# Side-chain swaps in a minibinder against Acel_0286

The target is the nucleotide-binding protein Acel_0286 from Acidothermus cellulolyticus.

Target sequence: MPESSFDVVSKADRQEVDNALNQTAKKIAQRFDFKDTGAQIRWSGDLGVEIRANSADRTLAVLDVFKEMLIKRGVSLKFLDVGEPKPSGKEFRLAVTIKQGIPTETARRLITLIKDEGPRGVHAQIQGDQLRVSSKKKDDLQAVIALLKAKDLDIALQFTNYR

Starting binder sequence: GISLEEIEKMEEEVKKFFRRAFEEIWEYYDKKREEAMENNENPTEEVEKLRREKNKELEALNDEYDRVMKLFEELKKELQ

Predicted starting complex, target first:
């Protein structure tokens, strides 16, 4: 039997994040309690999000609206790497990074987990910012997926590219 | 009958009510956050809980504000 395989990825849906960001911007522009606070949310580079407001608490409030929009669109909050609000002149700025891919150290932990708790005859290898999992038995692959879904991991994983 | 000027005056009083209601929510949670910071060496979990509670209250109050303002908008449109 030829081997079967799938990929384990951690890929944020950039369009859905953009949609959530735009909804957040509209919401804070219309909210009565954000009037005259200078509240803003915008992209800062490819994976950076910058929030500004007239106080640290206001930047955190904008972040909360953004989190709610992400949840409504099915984007895991595990993709967010949130900094701390920092003063900048007369305002505060909060940087948020959208995490993409599986870091090498996390990938190694996942390989060990699969080896220790998964079925025998499964192999996993790092391929760039993702993992390839393969086995001669498709049931083994389903068991690996179930294993990874059952663990409370600090990274959002998707399973794709079934072969 | 009721005039446009009377409706606009009512609308302004409602805005004052909501402004004060929003201020009270912010003041309450600012005070609770300060208390959490003073009473805990590591207040992270309590501060996060307070933040979520504040957000639920602010969202609910904004929704109510929007609903009421929409009613005023519709009423003024009928008088035009």
């Amino acid at each position: 039997m030829p081997e079967s395989s799938f990929d384990v990825v951690s890929k944020a849906d950039r369009q859905e994040v953009d949609n959530a960001l735009n909804q957040t911007a509209k919401k804070i522009a219309q909210r009565f309690d954000f009037k005259d606070t200078g509240a803003q949310i915008r992209w800062s580079g490819d994976l950076g999000v910058e929030i500004r407001a007239n106080s640290a608490d206001r930047t955190l409030a904008v972040l909360d609206v953004f989190k709610e929009m992400l949840i409504k669109r099915g984007v895991s909050l595990k993709f967010l790497d949130v900094g701390e609000p920092k003063p900048s002149g007369k305002e505060f700025r909060l940087a948020v990074t959208i995490k993409q891919g599986i870091p090498t150290e996390t990938a190694r932990r996942l390989i060990t987990l699969i080896k220790d708790e998964g079925p025998r005859g499964v192999h996993a290898q790092i391929q760039g910012d993702q993992l390839r999992v393969s086995s001669k038995k498709k049931d083994d692959l389903q068991a690996v997926i179930a294993l990874l879904k059952a663990k409370d991991l600090d990274i959002a994983l998707q399973f794709t590219n079934y072969r | 009958g009721i005039s446009l000027e009377e409706i606009e005056k009512m609308e302004e009083e409602v805005k004052k009510f909501f402004r004060r209601a929003f201020e009270e929510i912010w003041e309450y949670y600012d005070k609770k956050r300060e208390e959490a910071m003073e009473n805990n060496e590591n207040p992270t979990e309590e501060v996060e809980k307070l933040r979520r509670e504040k957000n639920k209250e602010l969202e609910a109050l904004n929704d109510e504000y929007d609903r009421v303002m929409k009613l005023f908008e519709e009423l003024k449109k009928e008088l035009q």

All structures and binding outcomes here are computed predictions, and none comes from a measurement.

## E48D

The first mutant shortens binder Glu48, which grazes target Lys67. Predicted affinity is essentially unchanged, so the starting design remains the parent, the best design so far and the basis for the next swap. Asp48 makes no lasting contact, suggesting that this position contributes little.

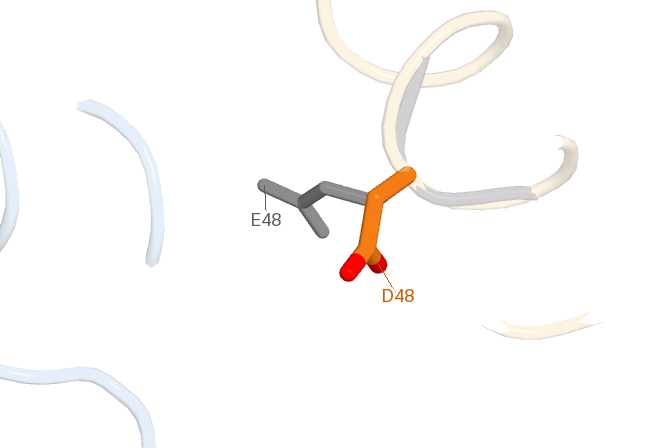
E48D, with the old binder overlaid on the new pose, the old side chain gray and the new one orange; target residues, blue in other close-ups, are too distant to appear. In every panel, a dashed line is a polar contact in that particular model; the text goes by what most predictions agree on, which may be fewer bonds.

## D30A/Y65F

Binder Asp30 sits near the likewise negative target Asp57, while binder Tyr65 rests on target Phe32. Predicted affinity rises sharply, and the mutant becomes the parent.

Ala30 has no stable partner, and Phe65 keeps the contact with target Phe32. Relief of charge repulsion and a more hydrophobic ring could both help, but their shares cannot be separated.

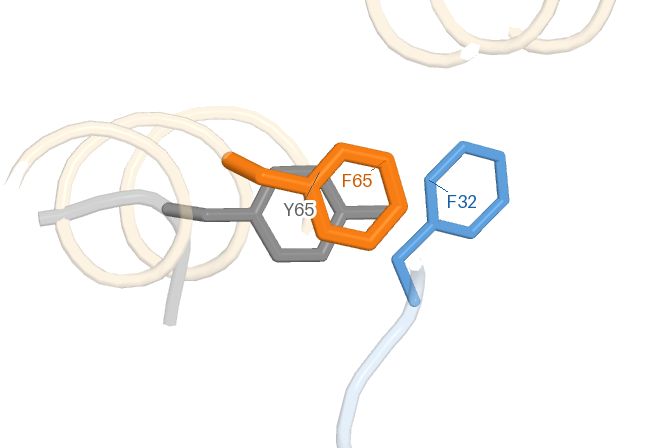
Y65F beside target Phe32.

## K54V/N62F/E64K

On the binder's second helix, Lys54 forms a salt bridge with target Asp57, Asn62 hydrogen-bonds to target Asp33, and Glu64 has no regular partner. The mutant ranks far lower and is dropped.

It cannot be placed reliably on the target. Trading polar partners of acidic residues for hydrophobic side chains is a plausible cause.

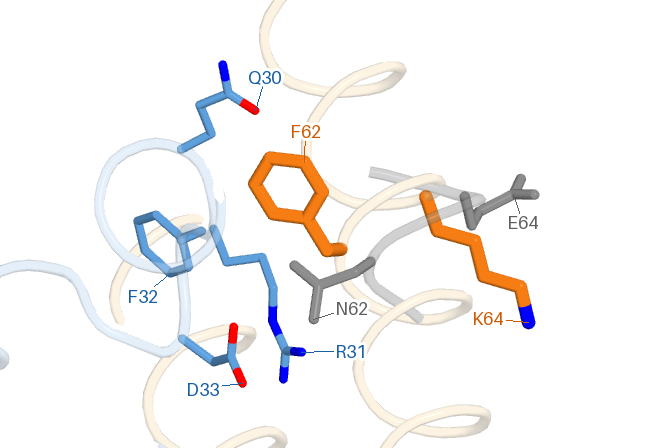
N62F/E64K with target Gln30, Arg31, Phe32 and Asp33.

## W26Y

Trp26, on the binder's first helix, hydrogen-bonds to target Asp33 and lies against target Asp57, Arg58 and Ala61. The tyrosine mutant is predicted to bind more tightly and is carried forward.

Tyr26 preserves these contacts and also packs against target Asp33. Binder Glu23 gains a salt bridge to target Arg58, while binder Lys54 loses its own. The smaller ring probably fits this polar site better while still donating a hydrogen bond.

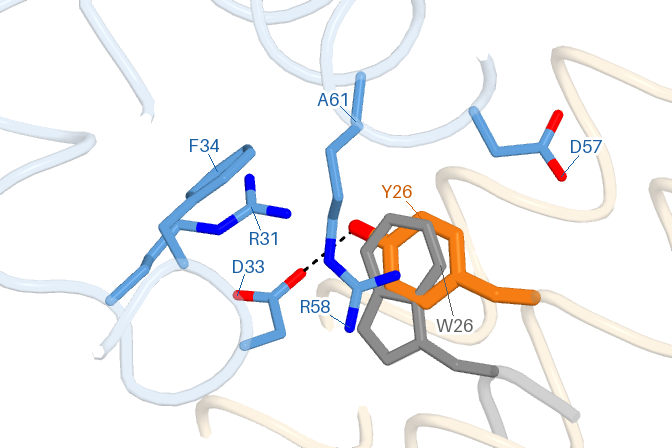
W26Y among target Asp33, Asp57, Arg58 and Ala61.

## I2M/E23D/Y29L

Binder Glu23 pairs with target Arg58, whereas binder Ile2, in a loop, and Tyr29 make no persistent contact. The predicted effect is positive, and all three swaps enter the parent.

Asp23 retains the salt bridge, Leu29 brushes target Asp57, and Met2 stays unengaged. Binder Arg19 now hydrogen-bonds to the backbone of target Lys35, binder Arg33 pairs with target Asp57, and binder Arg51 meets target Leu60. The benefit may come from a subtle reseating of the helices.

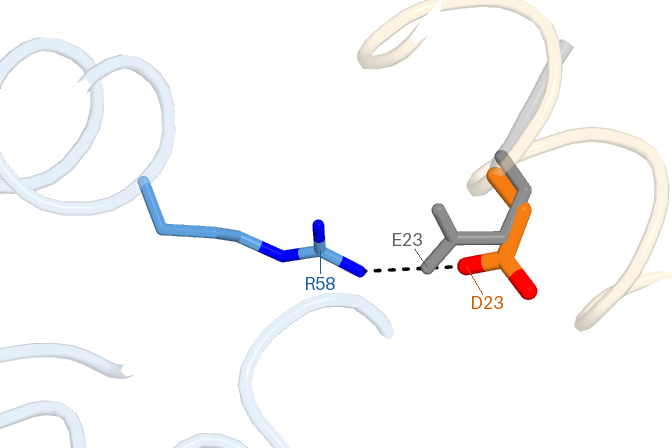
E23D next to target Arg58.

## F22K/R33Q/F65W

Binder Phe22 covers target Phe32 and Asp33, binder Arg33 bridges to target Asp57, and binder Phe65 also touches target Phe32. Predicted affinity falls steeply, and the parent is kept.

No dependable bound arrangement emerges. A charge and a bulkier ring may disrupt the hydrophobic cluster around target Phe32, and glutamine cannot form a salt bridge.

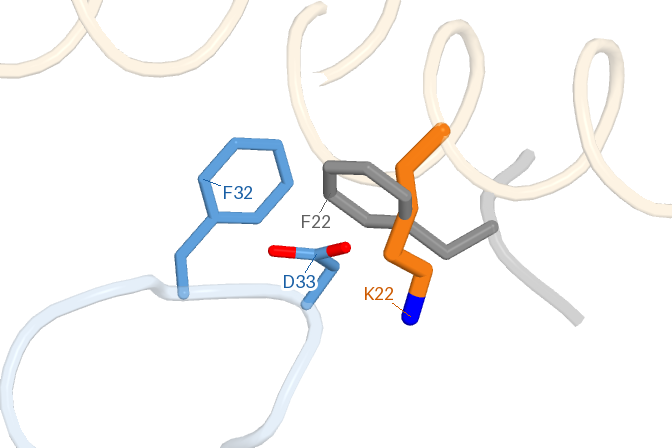
F22K with target Phe32 and Asp33.

## F22G/N62Y

This mutant strips binder Phe22 from target Phe32 and Asp33. It also replaces binder Asn62, which touches target Arg31 and hydrogen-bonds to the target's Asp33 and Phe32 backbone. It ranks about level with the parent and is not adopted.

Gly22 loses contact, but Tyr62 lies across target Arg31, Phe32 and Asp33, and salt bridges appear to target Lys67 and Glu84. The new ring may compensate for the missing one from the other helix.

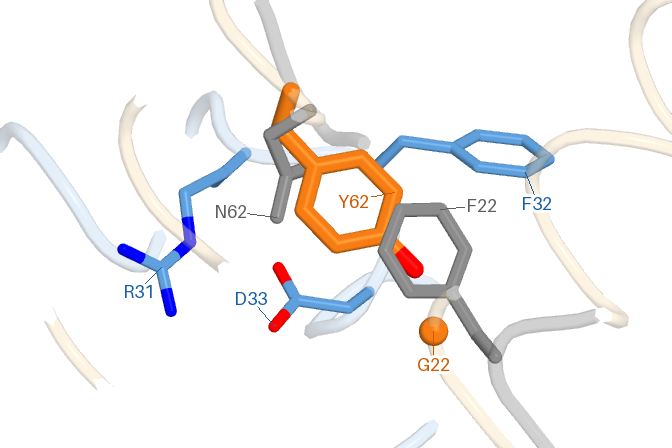
F22G/N62Y around target Arg31, Phe32 and Asp33.

## F65H

Histidine replaces binder Phe65, a neighbor of target Phe32. The predicted effect is neutral, and Phe65 stays.

His65 keeps that contact, although binder Arg19 loses its bond to target Lys35. A more polar ring of similar size appears adequate here.

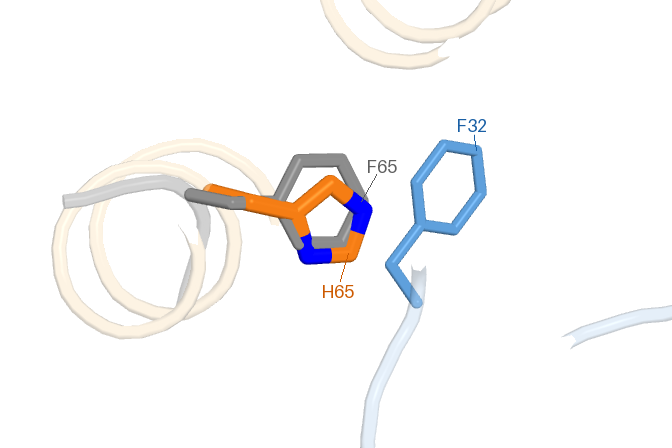
F65H beside target Phe32.

## F22D/Y26R/L29Q

Along the binder's first helix, Phe22 contacts target Phe32 and Asp33, Tyr26 spans target Asp33, Asp57, Arg58 and Ala61, and Leu29 skims target Asp57. The mutant is predicted to bind far more weakly and is discarded.

Its position on the target is uncertain. Making this face charged and polar probably removes much of its packing surface.

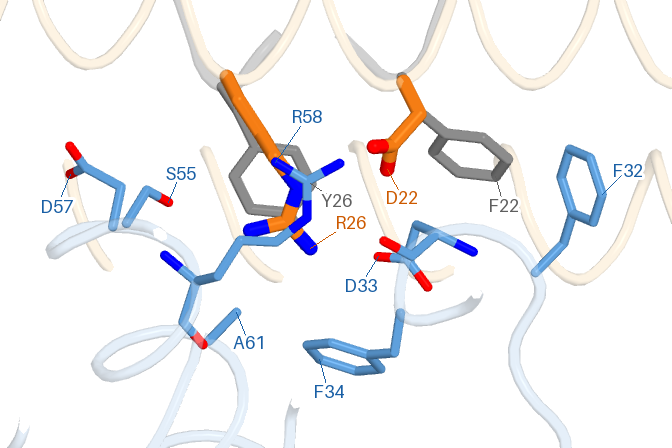
F22D/Y26R, with the mutant overlaid on the parent's pose, near target Phe32, Asp33, Asp57 and Arg58.

## Y26F/L58I/F65A

Binder Tyr26 hydrogen-bonds to target Asp33, binder Leu58 lightly touches target Arg31 and Asp33, and binder Phe65 sits against target Phe32. The predicted effect is strongly negative, so the parent stands.

Phe26 still meets target Asp57, Arg58 and Ala61 but, lacking a hydroxyl, loses target Asp33. Ile58 remains marginal, and Ala65 offers target Phe32 only a methyl group. The missing hydrogen bond and the reduced packing may both contribute.

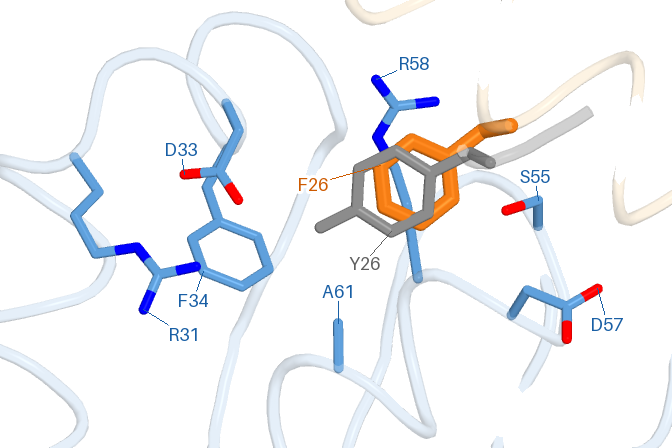
Y26F among target Asp33, Asp57, Arg58 and Ala61.

## K15R

Binder Lys15, which leans on target Phe32, becomes arginine. Predicted affinity holds steady, and the parent keeps lysine.

Arg15 makes the same contact, so either long side chain seems able to line this edge of the cluster.

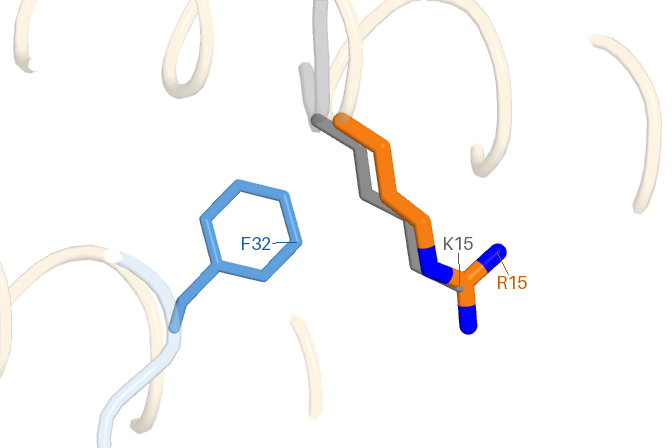
K15R next to target Phe32.

## Y26H/E48D/R51I

Binder Tyr26 bonds to target Asp33, and binder Glu48 just reaches target Lys67. Binder Arg51 pairs with target Asp64 and touches target Leu60, but lies near the positive target Lys67. The mutant ranks alongside the parent, which is retained.

His26 keeps the hydrogen bond but packs only against target Arg58. Asp48 is unengaged, Ile51 hardly reaches target Asp64, and binder Arg33 switches from target Asp57 to Asp64. The preserved bond, the substitute salt bridge and reduced repulsion may offset the losses.

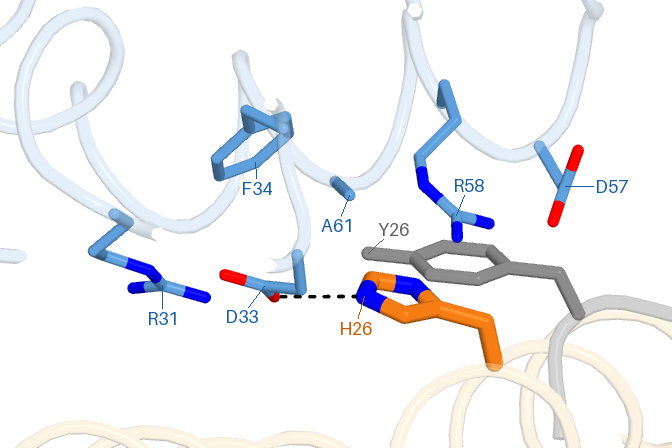
Y26H with target Asp33, Asp57, Arg58 and Ala61.

## F22L/L58E

Binder Phe22 rests on target Phe32 and Asp33, while binder Leu58 grazes target Arg31 and Asp33. Predicted affinity falls a long way, and neither swap is kept.

Leu22 touches the same residues as the ring did. Glu58 gains a salt bridge to target Arg31 but presses against the negative target Asp33. Repulsion there and poorer packing by leucine are both plausible causes.

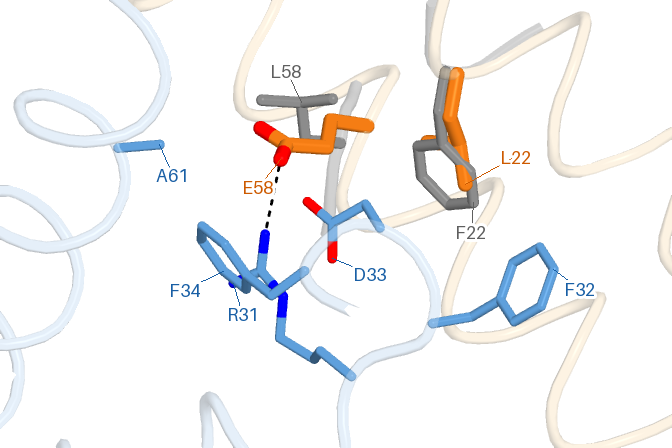
F22L/L58E near target Arg31, Phe32 and Asp33.

## F22V

Binder Phe22 is now swapped alone, putting valine beside target Phe32 and Asp33. The mutant ranks far below the parent and is set aside.

Val22 still reaches both residues, but binder Lys15, Arg19 and Asp23 lose contacts with target Phe32, Lys35 and Arg58, respectively. New hydrogen bonds from binder Asn55 evidently do not compensate. This patch seems to need a large ring, which Tyr62 may supply in F22G/N62Y.

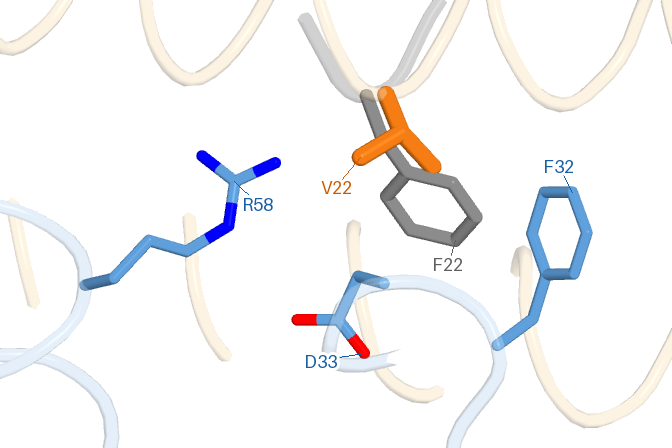
F22V with target Phe32, Asp33 and Arg58.

## Y26R/L29K/N62W

Binder Tyr26 and Asn62 both hydrogen-bond to target Asp33, and binder Leu29 lies at the fringe of target Asp57. The mutant is predicted to bind much more weakly, leaving the parent in place.

The modelled complex is too uncertain to assign contacts. Arginine at binder position 26 may be repelled by target Arg58, and tryptophan may crowd binder Phe22.

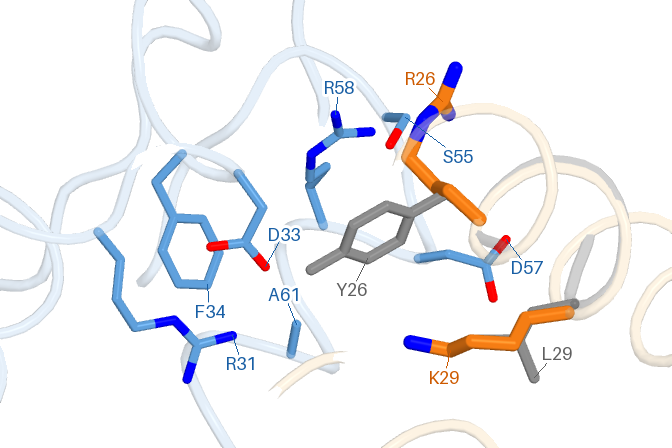
Y26R/L29K, with the mutant superimposed on the parent's pose, near target Asp33, Asp57 and Arg58.

## R19I/R51F

Binder Arg19 lies against target Phe32 and hydrogen-bonds to the target backbone at Phe32 and Lys35. Binder Arg51 contacts target Leu60 and Asp64. The predicted effect is large and negative, and the mutant is dropped.

Ile19 keeps only the packing, Phe51 finds no stable partner, and binder Arg33 loses target Asp57. Since an earlier mutant tolerates isoleucine at position 51, the lost backbone bonds are the likelier cause, though neither swap is tested alone.

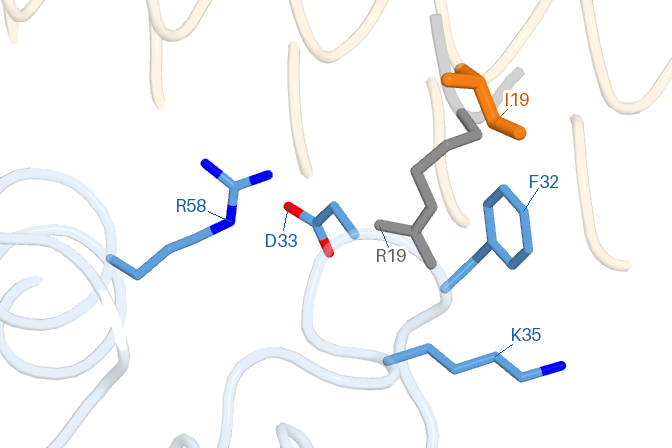
R19I with target Phe32, Asp33, Lys35 and Arg58.

## L29P/E59G

Binder Leu29 brushes target Asp57, and binder Glu59 sits near the similarly charged target Glu68. This mutant ranks lower and is not carried forward.

Neither new residue holds a contact, and binder Asn55 leaves target Asp64. Proline and glycine both tend to destabilize helices, which probably outweighs any relief of repulsion.

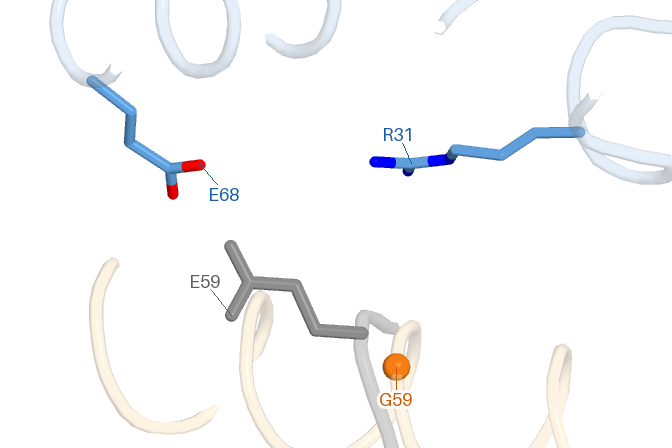
E59G near target Arg31 and Glu68.

## R19N/D23F/F65A

Binder Arg19 bonds to the target backbone, binder Asp23 pairs with target Arg58, and binder Phe65 flanks target Phe32. Predicted affinity falls, so the parent is unchanged.

Asn19 scarcely reaches target Phe32, Phe23 has no lasting partner, and Ala65 keeps its contact with a much smaller side chain. Lost polar bonds and thinner packing probably outweigh new salt bridges to target Lys67 and Glu84.

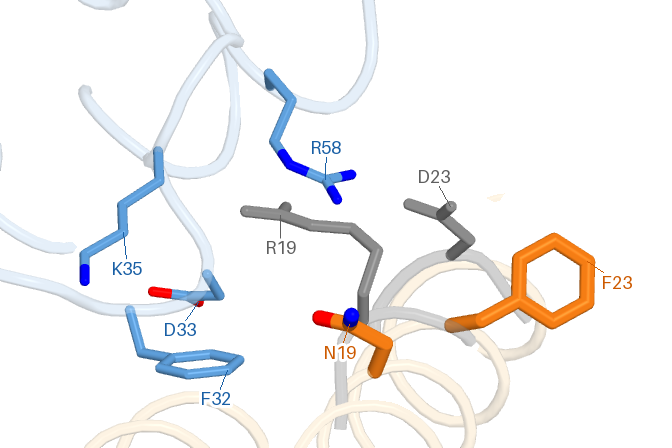
R19N/D23F with target Phe32, Asp33, Lys35 and Arg58.

## The resulting design

The best design overall carries I2M/E23D/W26Y/Y29L/D30A/Y65F. It ranks far higher than the starting binder, and its interface is predicted with confidence.

Final binder sequence: GMSLEEIEKMEEEVKKFFRRAFDEIYEYLAKKREEAMENNENPTEEVEKLRREKNKELEALNDEFDRVMKLFEELKKELQ

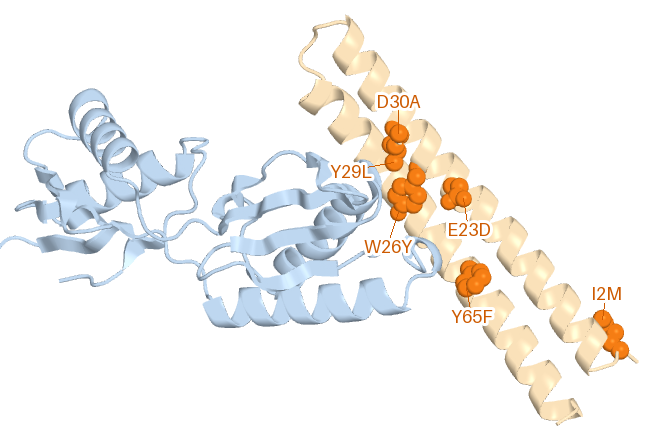
The whole final complex, with the target pale blue, the binder pale orange and the side chains that differ from the start as orange spheres.

## What the target wants from a binder

The predictions favor enclosing target Phe32 with the binder's Phe18, Phe22 and Phe65 and the long side chains of its Lys15 and Arg19. Binder position 22 prefers an aromatic ring, whose loss is tolerated only alongside Tyr62. Position 65 accepts phenylalanine or histidine, and position 15 lysine or arginine.

At binder position 26, they favor a ring that can hydrogen-bond to target Asp33, with tyrosine ahead of tryptophan and histidine tolerated in combination. Evidence from combined swaps also supports binder Arg19 against the target backbone, binder Asn62 beside target Asp33, and an acidic residue at binder position 23 facing target Arg58. Binder Arg33 and Arg51 complement target Asp57 and Asp64, although Arg51 appears replaceable.

Designs tend to rank lower when they put acidic side chains near target Asp33 or Asp57, place charges at binder positions 22 or 26, shrink position 65 to alanine, or introduce proline and glycine together into the helices.